# Side-chain changes in a minibinder for a bacterial sulfotransferase-like protein

The target is a putative arylsulfate sulfotransferase-like protein from bacteria, possibly just one domain of it.

Target sequence: MRKHSVKIAGHQTSITLEDEFWAALQSIARTRAQTINDLVTEIDEGRGDHNLSSALRVFVLKTIQGNAQ

The binding site is mostly helical. It combines nonpolar target residues, including F21, V58 and L61, with polar ones such as E18, E20, S54 and Q65. The binder is an 89-residue miniprotein that meets this surface with helices 1 and 3.

Starting binder: IITLETYDIIYKINNKKDEIEERYENGEELSEEEYAALMEKLYDQAFIEYAALLSEIGENHPVYVALKAQVRSAAESKEAARARRLAAQ

Backbone model:
Amino acid sequence: MRKHSVKIAGHQTSITLEDEFWAALQSIARTRAQTINDLVTEIDEGRGDHNLSSALRVFVLKTIQGNAQ
Amino acid sequence: IITLETYDIIYKINNKKDEIEERYENGEELSEEEYAALMEKLYDQAFIEYAALLSEIGENHPVYVALKAQVRSAAESKEAARARRLAAQ
Repeated sequence: MRKHSVKIAGHQTSITLEDEFWAALQSIARTRAQTINDLVTEIDEGRGDHNLSSALRVFVLKTIQGNAQ
Repeated sequence: IITLETYDIIYKINNKKDEIEERYENGEELSEEEYAALMEKLYDQAFIEYAALLSEIGENHPVYVALKAQVRSAAESKEAARARRLAAQ
């Protein structure tokens, strides 16, 4: 698991994810023509009461399953 | 079939983690040894649950790589918590 620095709404923040999850986020962002920062910001805004790392993991799994497009 | 269980496990584990972290950060309820022991138990539970899910799918399943990474990460976090507990004794 590695720490990744991202910029959310102009603020630097750190997220810790498994390499496989981070690579999946990068791939999803590329497919959507977004930066990784834009994708993470979008997920953060919709996470509700869940912590950001959990929301990112669940988002990746949902997208792999074909629930997102 | 399996992904709803996985989502529930991810949220359950992380809610419990946040609970333990809050108790420790308040400093009044948990010693470092007690915190590390709770974290070790939590990650052992996570390892068991994710490994069971992984054993139900084949390596061609879309989420196999991601779920295997969660099994690995849970095992590593458990061992780190164990080392911290032993150091605090």

All structures and binding effects here are model predictions, so experiments might show something different. Each step is built on the running best and compared with it.

## Step 1: A66F

Q: Binder A66, on helix 3, touches only target F21. What does phenylalanine do here?

A: Predicted affinity rises sharply, and A66F is carried forward. The ring lies against target E20, F21, A24, V60, L61 and I64, while binder V63 loses contact with I64. Phenylalanine probably fills a largely nonpolar hollow that alanine leaves empty.

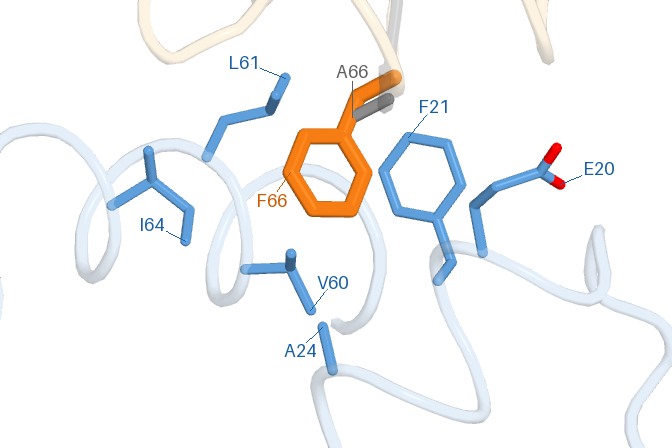
A66F, with the old side chain in gray, the new one in orange, and target residues including F21, V60 and L61 in blue. These views use one predicted model apiece and draw its polar contacts as dashes; the description keeps to bonds found in a majority of the models.

## Step 2: F66I

Q: Binder F66 spans the hollow from target F21 to I64. How does isoleucine compare?

A: Predicted binding is greatly reduced, so F66 stays. I66 keeps target E20, F21 and L61 but misses A24, V60 and I64, and contacts shift on binder helix 1 too. Its shape, branched next to the backbone, may fit this spot poorly.

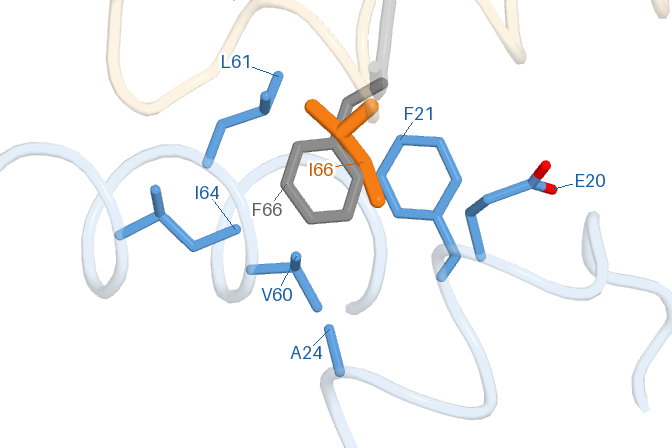
F66I beside target F21, A24, V60, L61 and I64.

## Step 3: Y7R and F66H

Q: Binder Y7, on helix 1, rests on target V58, L61 and K62, and F66 occupies the hollow. What if they become arginine and histidine?

A: The pair is predicted to be very damaging and is dropped. No reliable binding pose emerges, so there are no contacts to read. Both changes bring more polar groups to nonpolar surface, and either could be responsible.

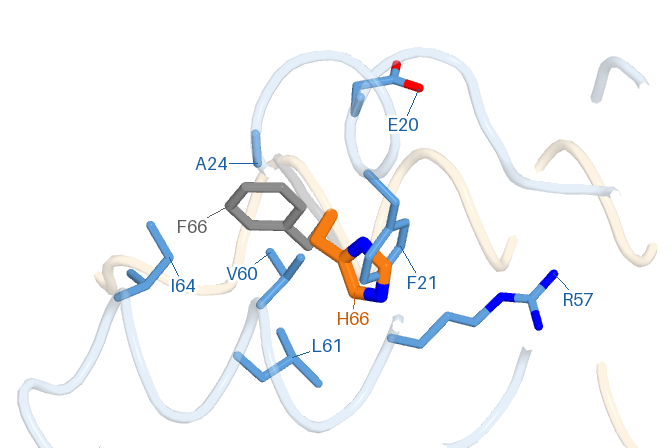
F66H laid onto the earlier design's pose, near target F21, R57 and L61.

## Step 4: F66W

Q: What happens when tryptophan replaces binder F66 against target F21, V60 and L61?

A: Predicted affinity falls steeply, and F66 remains. The variant cannot be placed on the target with confidence. The double ring may be too bulky for the hollow.

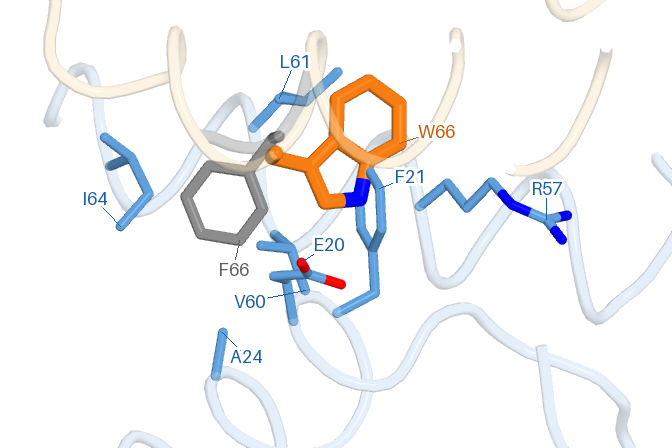
F66W laid onto the earlier design's pose, near target F21, V60 and L61.

## Step 5: Y7I

Q: Binder Y7 lies across target V58, L61 and K62. How does isoleucine fare there?

A: It is predicted to improve binding, and Y7I joins the running best. I7 touches the same residues, while binder T3 gains target L61 and binder Y11 loses target S54. A compact aliphatic side chain may let helix 1 settle more comfortably.

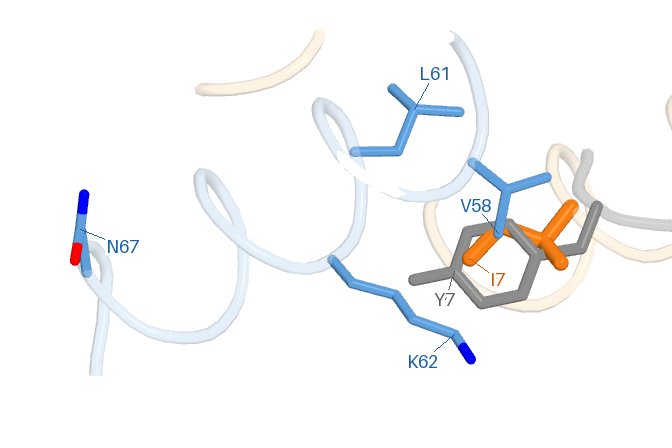
Y7I with target V58, L61 and K62.

## Step 6: N14D and F66L

Q: Binder N14, on helix 1, touches target S54, and F66 sits in the hollow. What do aspartate and leucine do in their places?

A: Predicted binding is essentially unchanged, and neither is kept. D14 hydrogen-bonds to target S54, and L66 keeps all the ring's partners except target A24. Leucine seems able to stand in for phenylalanine, though the paired changes could offset each other.

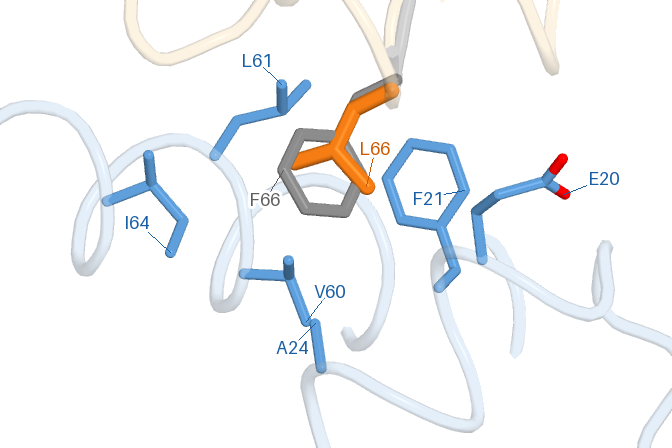
F66L among target F21, A24, V60, L61 and I64.

## Step 7: L4D and T6F

Q: On helix 1, binder L4 has no lasting target contact, and T6 touches target L61. What comes of aspartate at 4 and phenylalanine at 6?

A: Together they are predicted to boost binding, and both are carried forward. D4 hydrogen-bonds to target Q65, and F6 leans on L61. The gain could come from the new polar link, from better cover of the leucine, or from both.

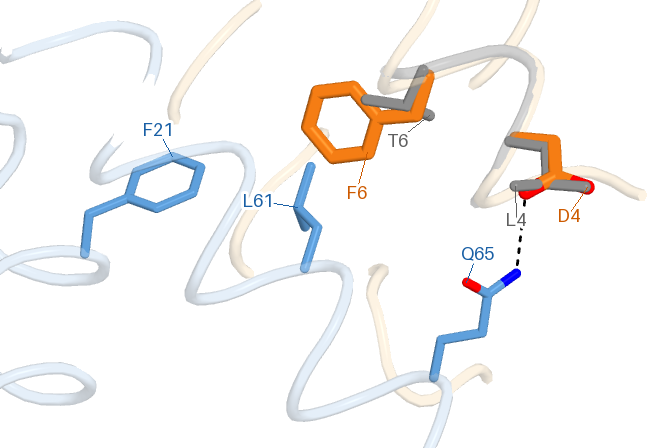
L4D and T6F with target F21, L61 and Q65.

## Step 8: I7F and E76V

Q: Binder I7 meets target V58, L61 and K62, while E76, on helix 3, only grazes target M1. What if they become phenylalanine and valine?

A: Predicted affinity falls, and the running best stands. F7 keeps the same partners, and V76 makes no stable contact. Binder Y11 regains target S54, but binder T3 loses L61 and D4 loses its bond to Q65. This resembles the arrangement with tyrosine, suggesting that a ring at 7 shifts the helix, although E76V may contribute.

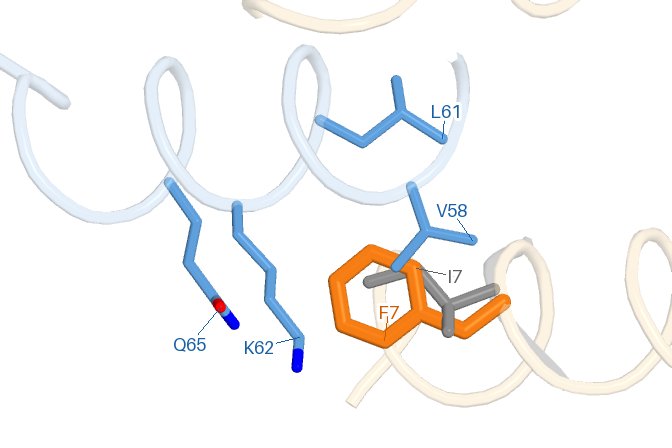
I7F with target V58, L61, K62 and Q65.

## Step 9: F66D

Q: Binder F66 is surrounded by target F21, V60, L61 and their neighbors. What does aspartate do there?

A: It is predicted to impair binding and is set aside. D66 retains only target F21 and L61. Elsewhere, binder V65 reaches target E20, and binder Q70 hydrogen-bonds to target R57. A short, charged group likely suits the oily hollow poorly.

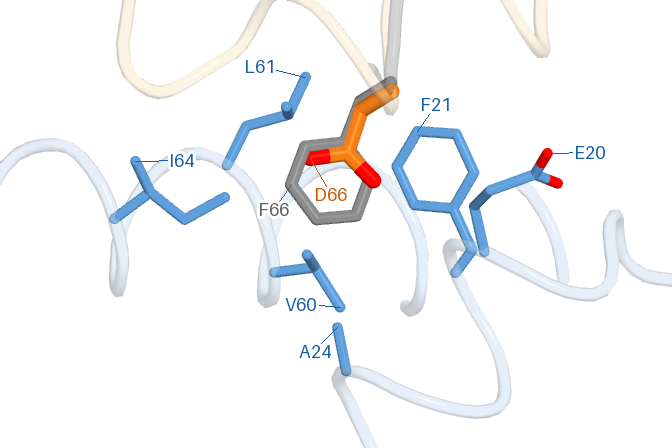
F66D near target E20, F21 and L61.

## Step 10: A69D and S73T

Q: On helix 3, binder A69 touches target E18 and E20, while S73 touches target M1 and hydrogen-bonds to E18. How do aspartate at 69 and threonine at 73 fare?

A: They are predicted to diminish binding greatly, so neither is kept. Both retain their neighbors, but the hydrogen bond to E18 disappears. So do binder R72's salt bridge to target E20 and binder I10's contact with target V58. Repulsion between D69 and the glutamates is plausible, but S73T may share the blame.

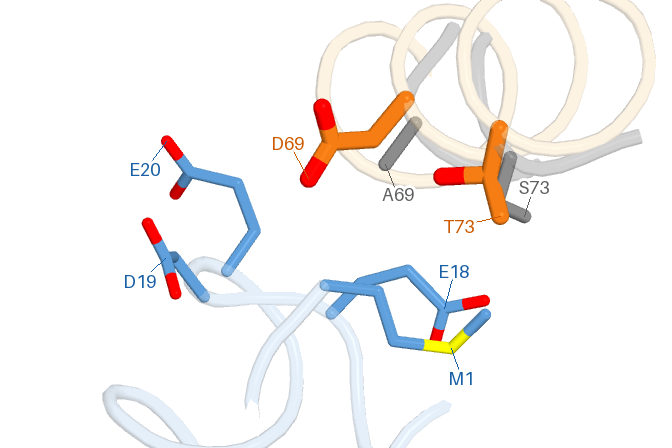
A69D and S73T with target M1, E18, D19 and E20.

## Step 11: I10L and E79Q

Q: Binder I10, on helix 1, sits against target S54 and V58, and E79 has no persistent partner on the target. What follows from leucine and glutamine?

A: The pair is predicted to be tolerated, with no gain to carry forward. L10 adds a contact with target R57, while Q79 stays out of the interface.

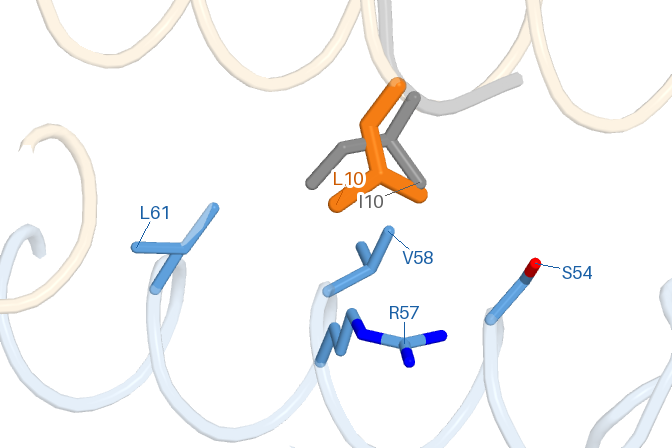
I10L with target S54, R57 and V58.

## Step 12: I10L

Q: What if only binder I10, beside target S54 and V58, becomes leucine?

A: Predicted binding is about the same, and I10 stays. L10 again reaches target R57, but the two similarly sized side chains appear to cover this patch equally well.

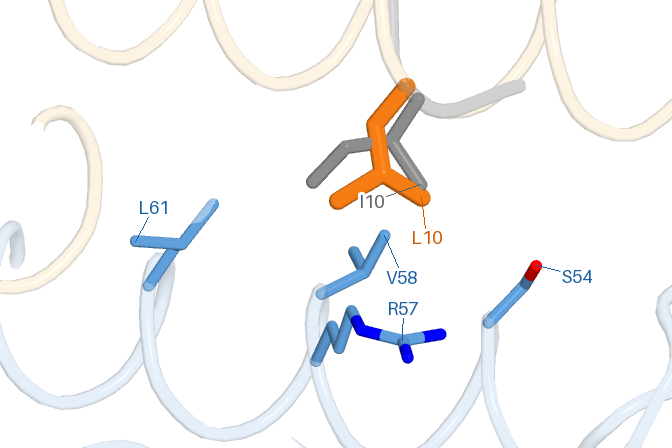
I10L beside target S54, R57, V58 and L61.

## Step 13: F66L

Q: Binder F66 reaches across the hollow to target A24, V60 and I64. What does leucine do on its own?

A: Predicted affinity holds roughly level, and F66 is retained. L66 touches target E20, F21 and L61, and binder V65 gains E20. Isoleucine has the same partners in step 2 yet fares badly, so these contacts do not explain the difference. Leucine's greater ease in a helix may matter, as may the intervening helix 1 changes.

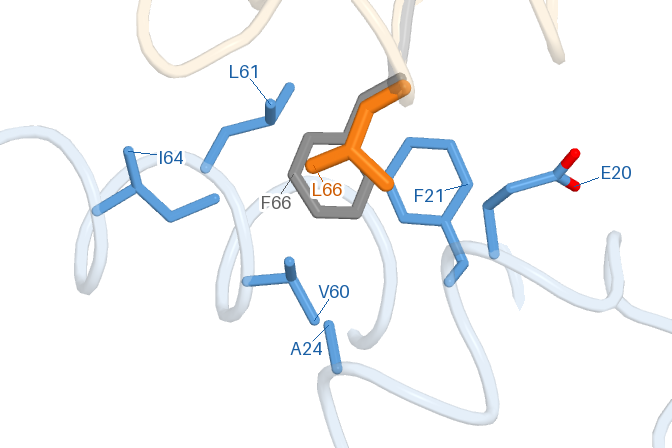
F66L with target E20, F21 and L61.

## Step 14: V63L

Q: Binder V63, on helix 3, touches target L61. Does lengthening it to leucine matter?

A: Predicted binding is effectively unchanged, so V63 remains. L63 meets target I64 instead, and binder D4 loses its bond to target Q65. One nonpolar contact seems to substitute for another.

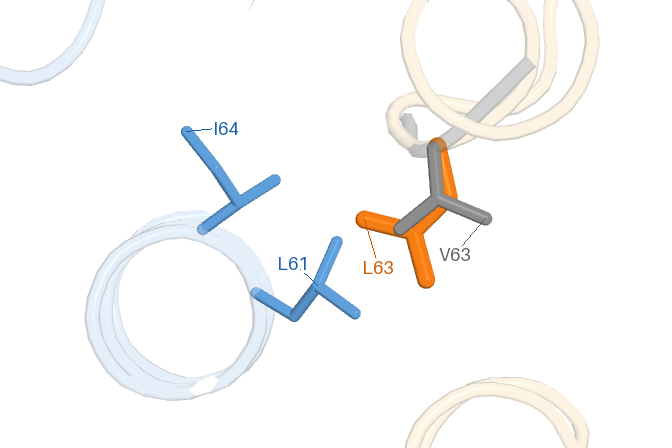
V63L with target L61 and I64.

## Step 15: Q70G and R72H

Q: On helix 3, binder Q70 rests on target F21, and R72 forms a salt bridge with target E20. What happens with glycine and histidine?

A: The changes are predicted to be tolerated but are not adopted. G70 just brushes target E18, H72 has no stable contact, and binder F6 gains target F21. The salt bridge may be worth little, or the new ring contact may compensate.

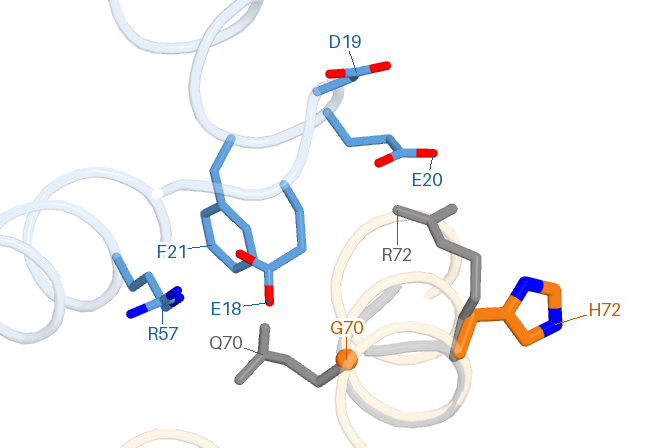
Q70G and R72H with target E18, E20 and F21.

## Step 16: S73N

Q: Binder S73 touches target M1 and hydrogen-bonds to E18. How does asparagine compare?

A: Predicted affinity barely moves, and S73 stays. N73 preserves these contacts, its amide presumably taking over from serine's hydroxyl as the hydrogen-bond donor.

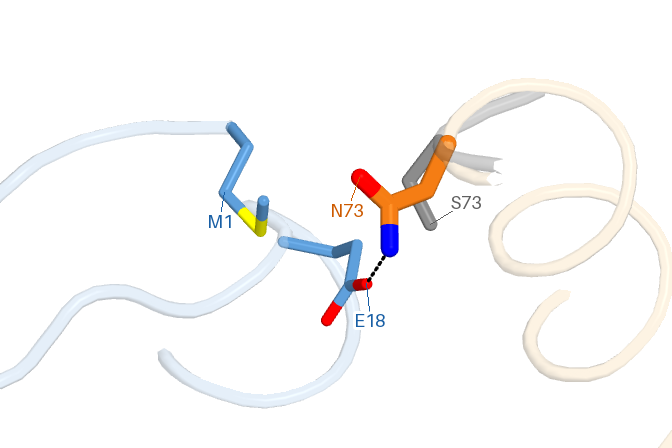
S73N with target M1 and E18.

## Step 17: D4S

Q: Binder D4 hydrogen-bonds to target Q65. What does serine do there?

A: The change is predicted to be neutral, and D4 remains. S4 hardly reaches Q65, which suggests that the bond contributes little. Step 7's gain may owe more to F6, or to removing L4.

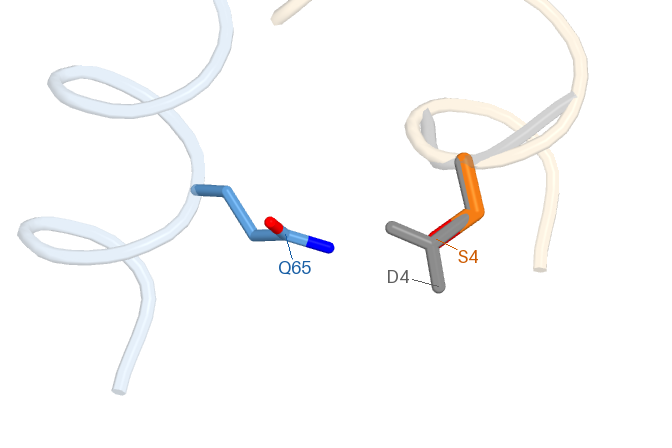
D4S with target Q65.

## Step 18: D4T and F66L

Q: With binder D4 bonded to target Q65 and F66 in the hollow, what if they become threonine and leucine?

A: Predicted binding is much the same, and neither is kept. T4 maintains the bond, L66 touches target E20, F21 and L61, and binder V65 gains E20. Each replacement apparently does enough of its predecessor's job.

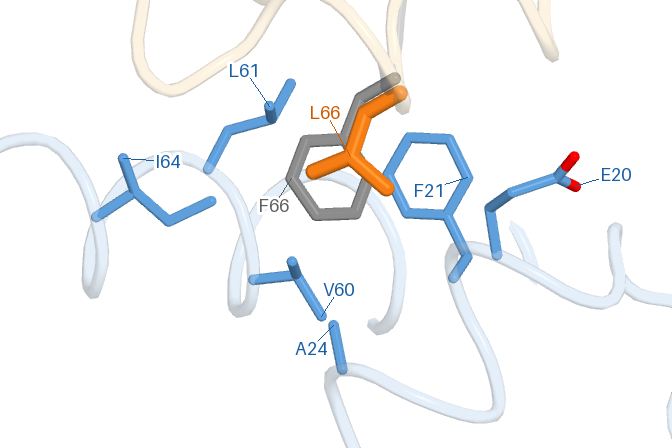
F66L near target E20, F21, L61 and I64.

## The overall best: L4D, T6F, Y7I and A66F

The design from step 7 finishes on top, with a confidently modelled interface and predicted binding far stronger than the start's.

Final binder: IITDEFIDIIYKINNKKDEIEERYENGEELSEEEYAALMEKLYDQAFIEYAALLSEIGENHPVYVFLKAQVRSAAESKEAARARRLAAQ

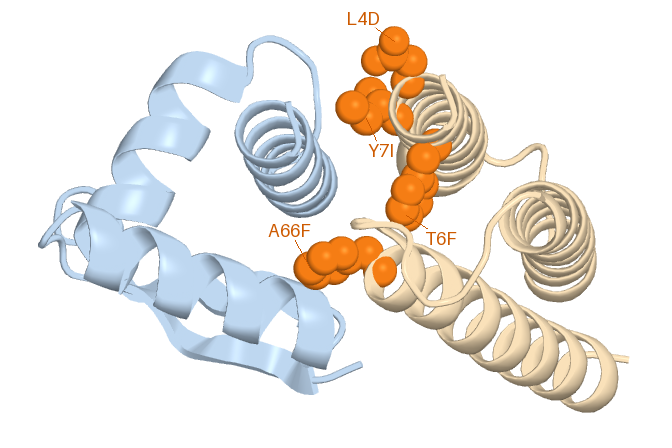
The whole final complex, with the target pale blue, the binder pale orange and the side chains that differ from the start as orange spheres.

## What this target wants from a binder

Above all, the predictions favor a well-fitted nonpolar side chain at binder position 66, in the hollow around target F21, V60 and L61. Phenylalanine serves, and leucine does about as well. Alanine, isoleucine, tryptophan and aspartate are disfavored, so shape appears to matter alongside hydrophobicity.

On helix 1, they favor aliphatic cover for target V58 and L61: isoleucine over tyrosine at 7, and isoleucine or leucine at 10. Phenylalanine at 6 with a small polar residue at 4 is predicted to be advantageous, though their separate shares are unknown.

Near target E18 and E20, the predictions favor alanine at binder 69 with serine or asparagine at 73, while binder positions 63, 70 and 72 accept the replacements tried. The combinations to avoid, each predicted to impair binding, are A69D with S73T, Y7R with F66H, and I7F with E76V.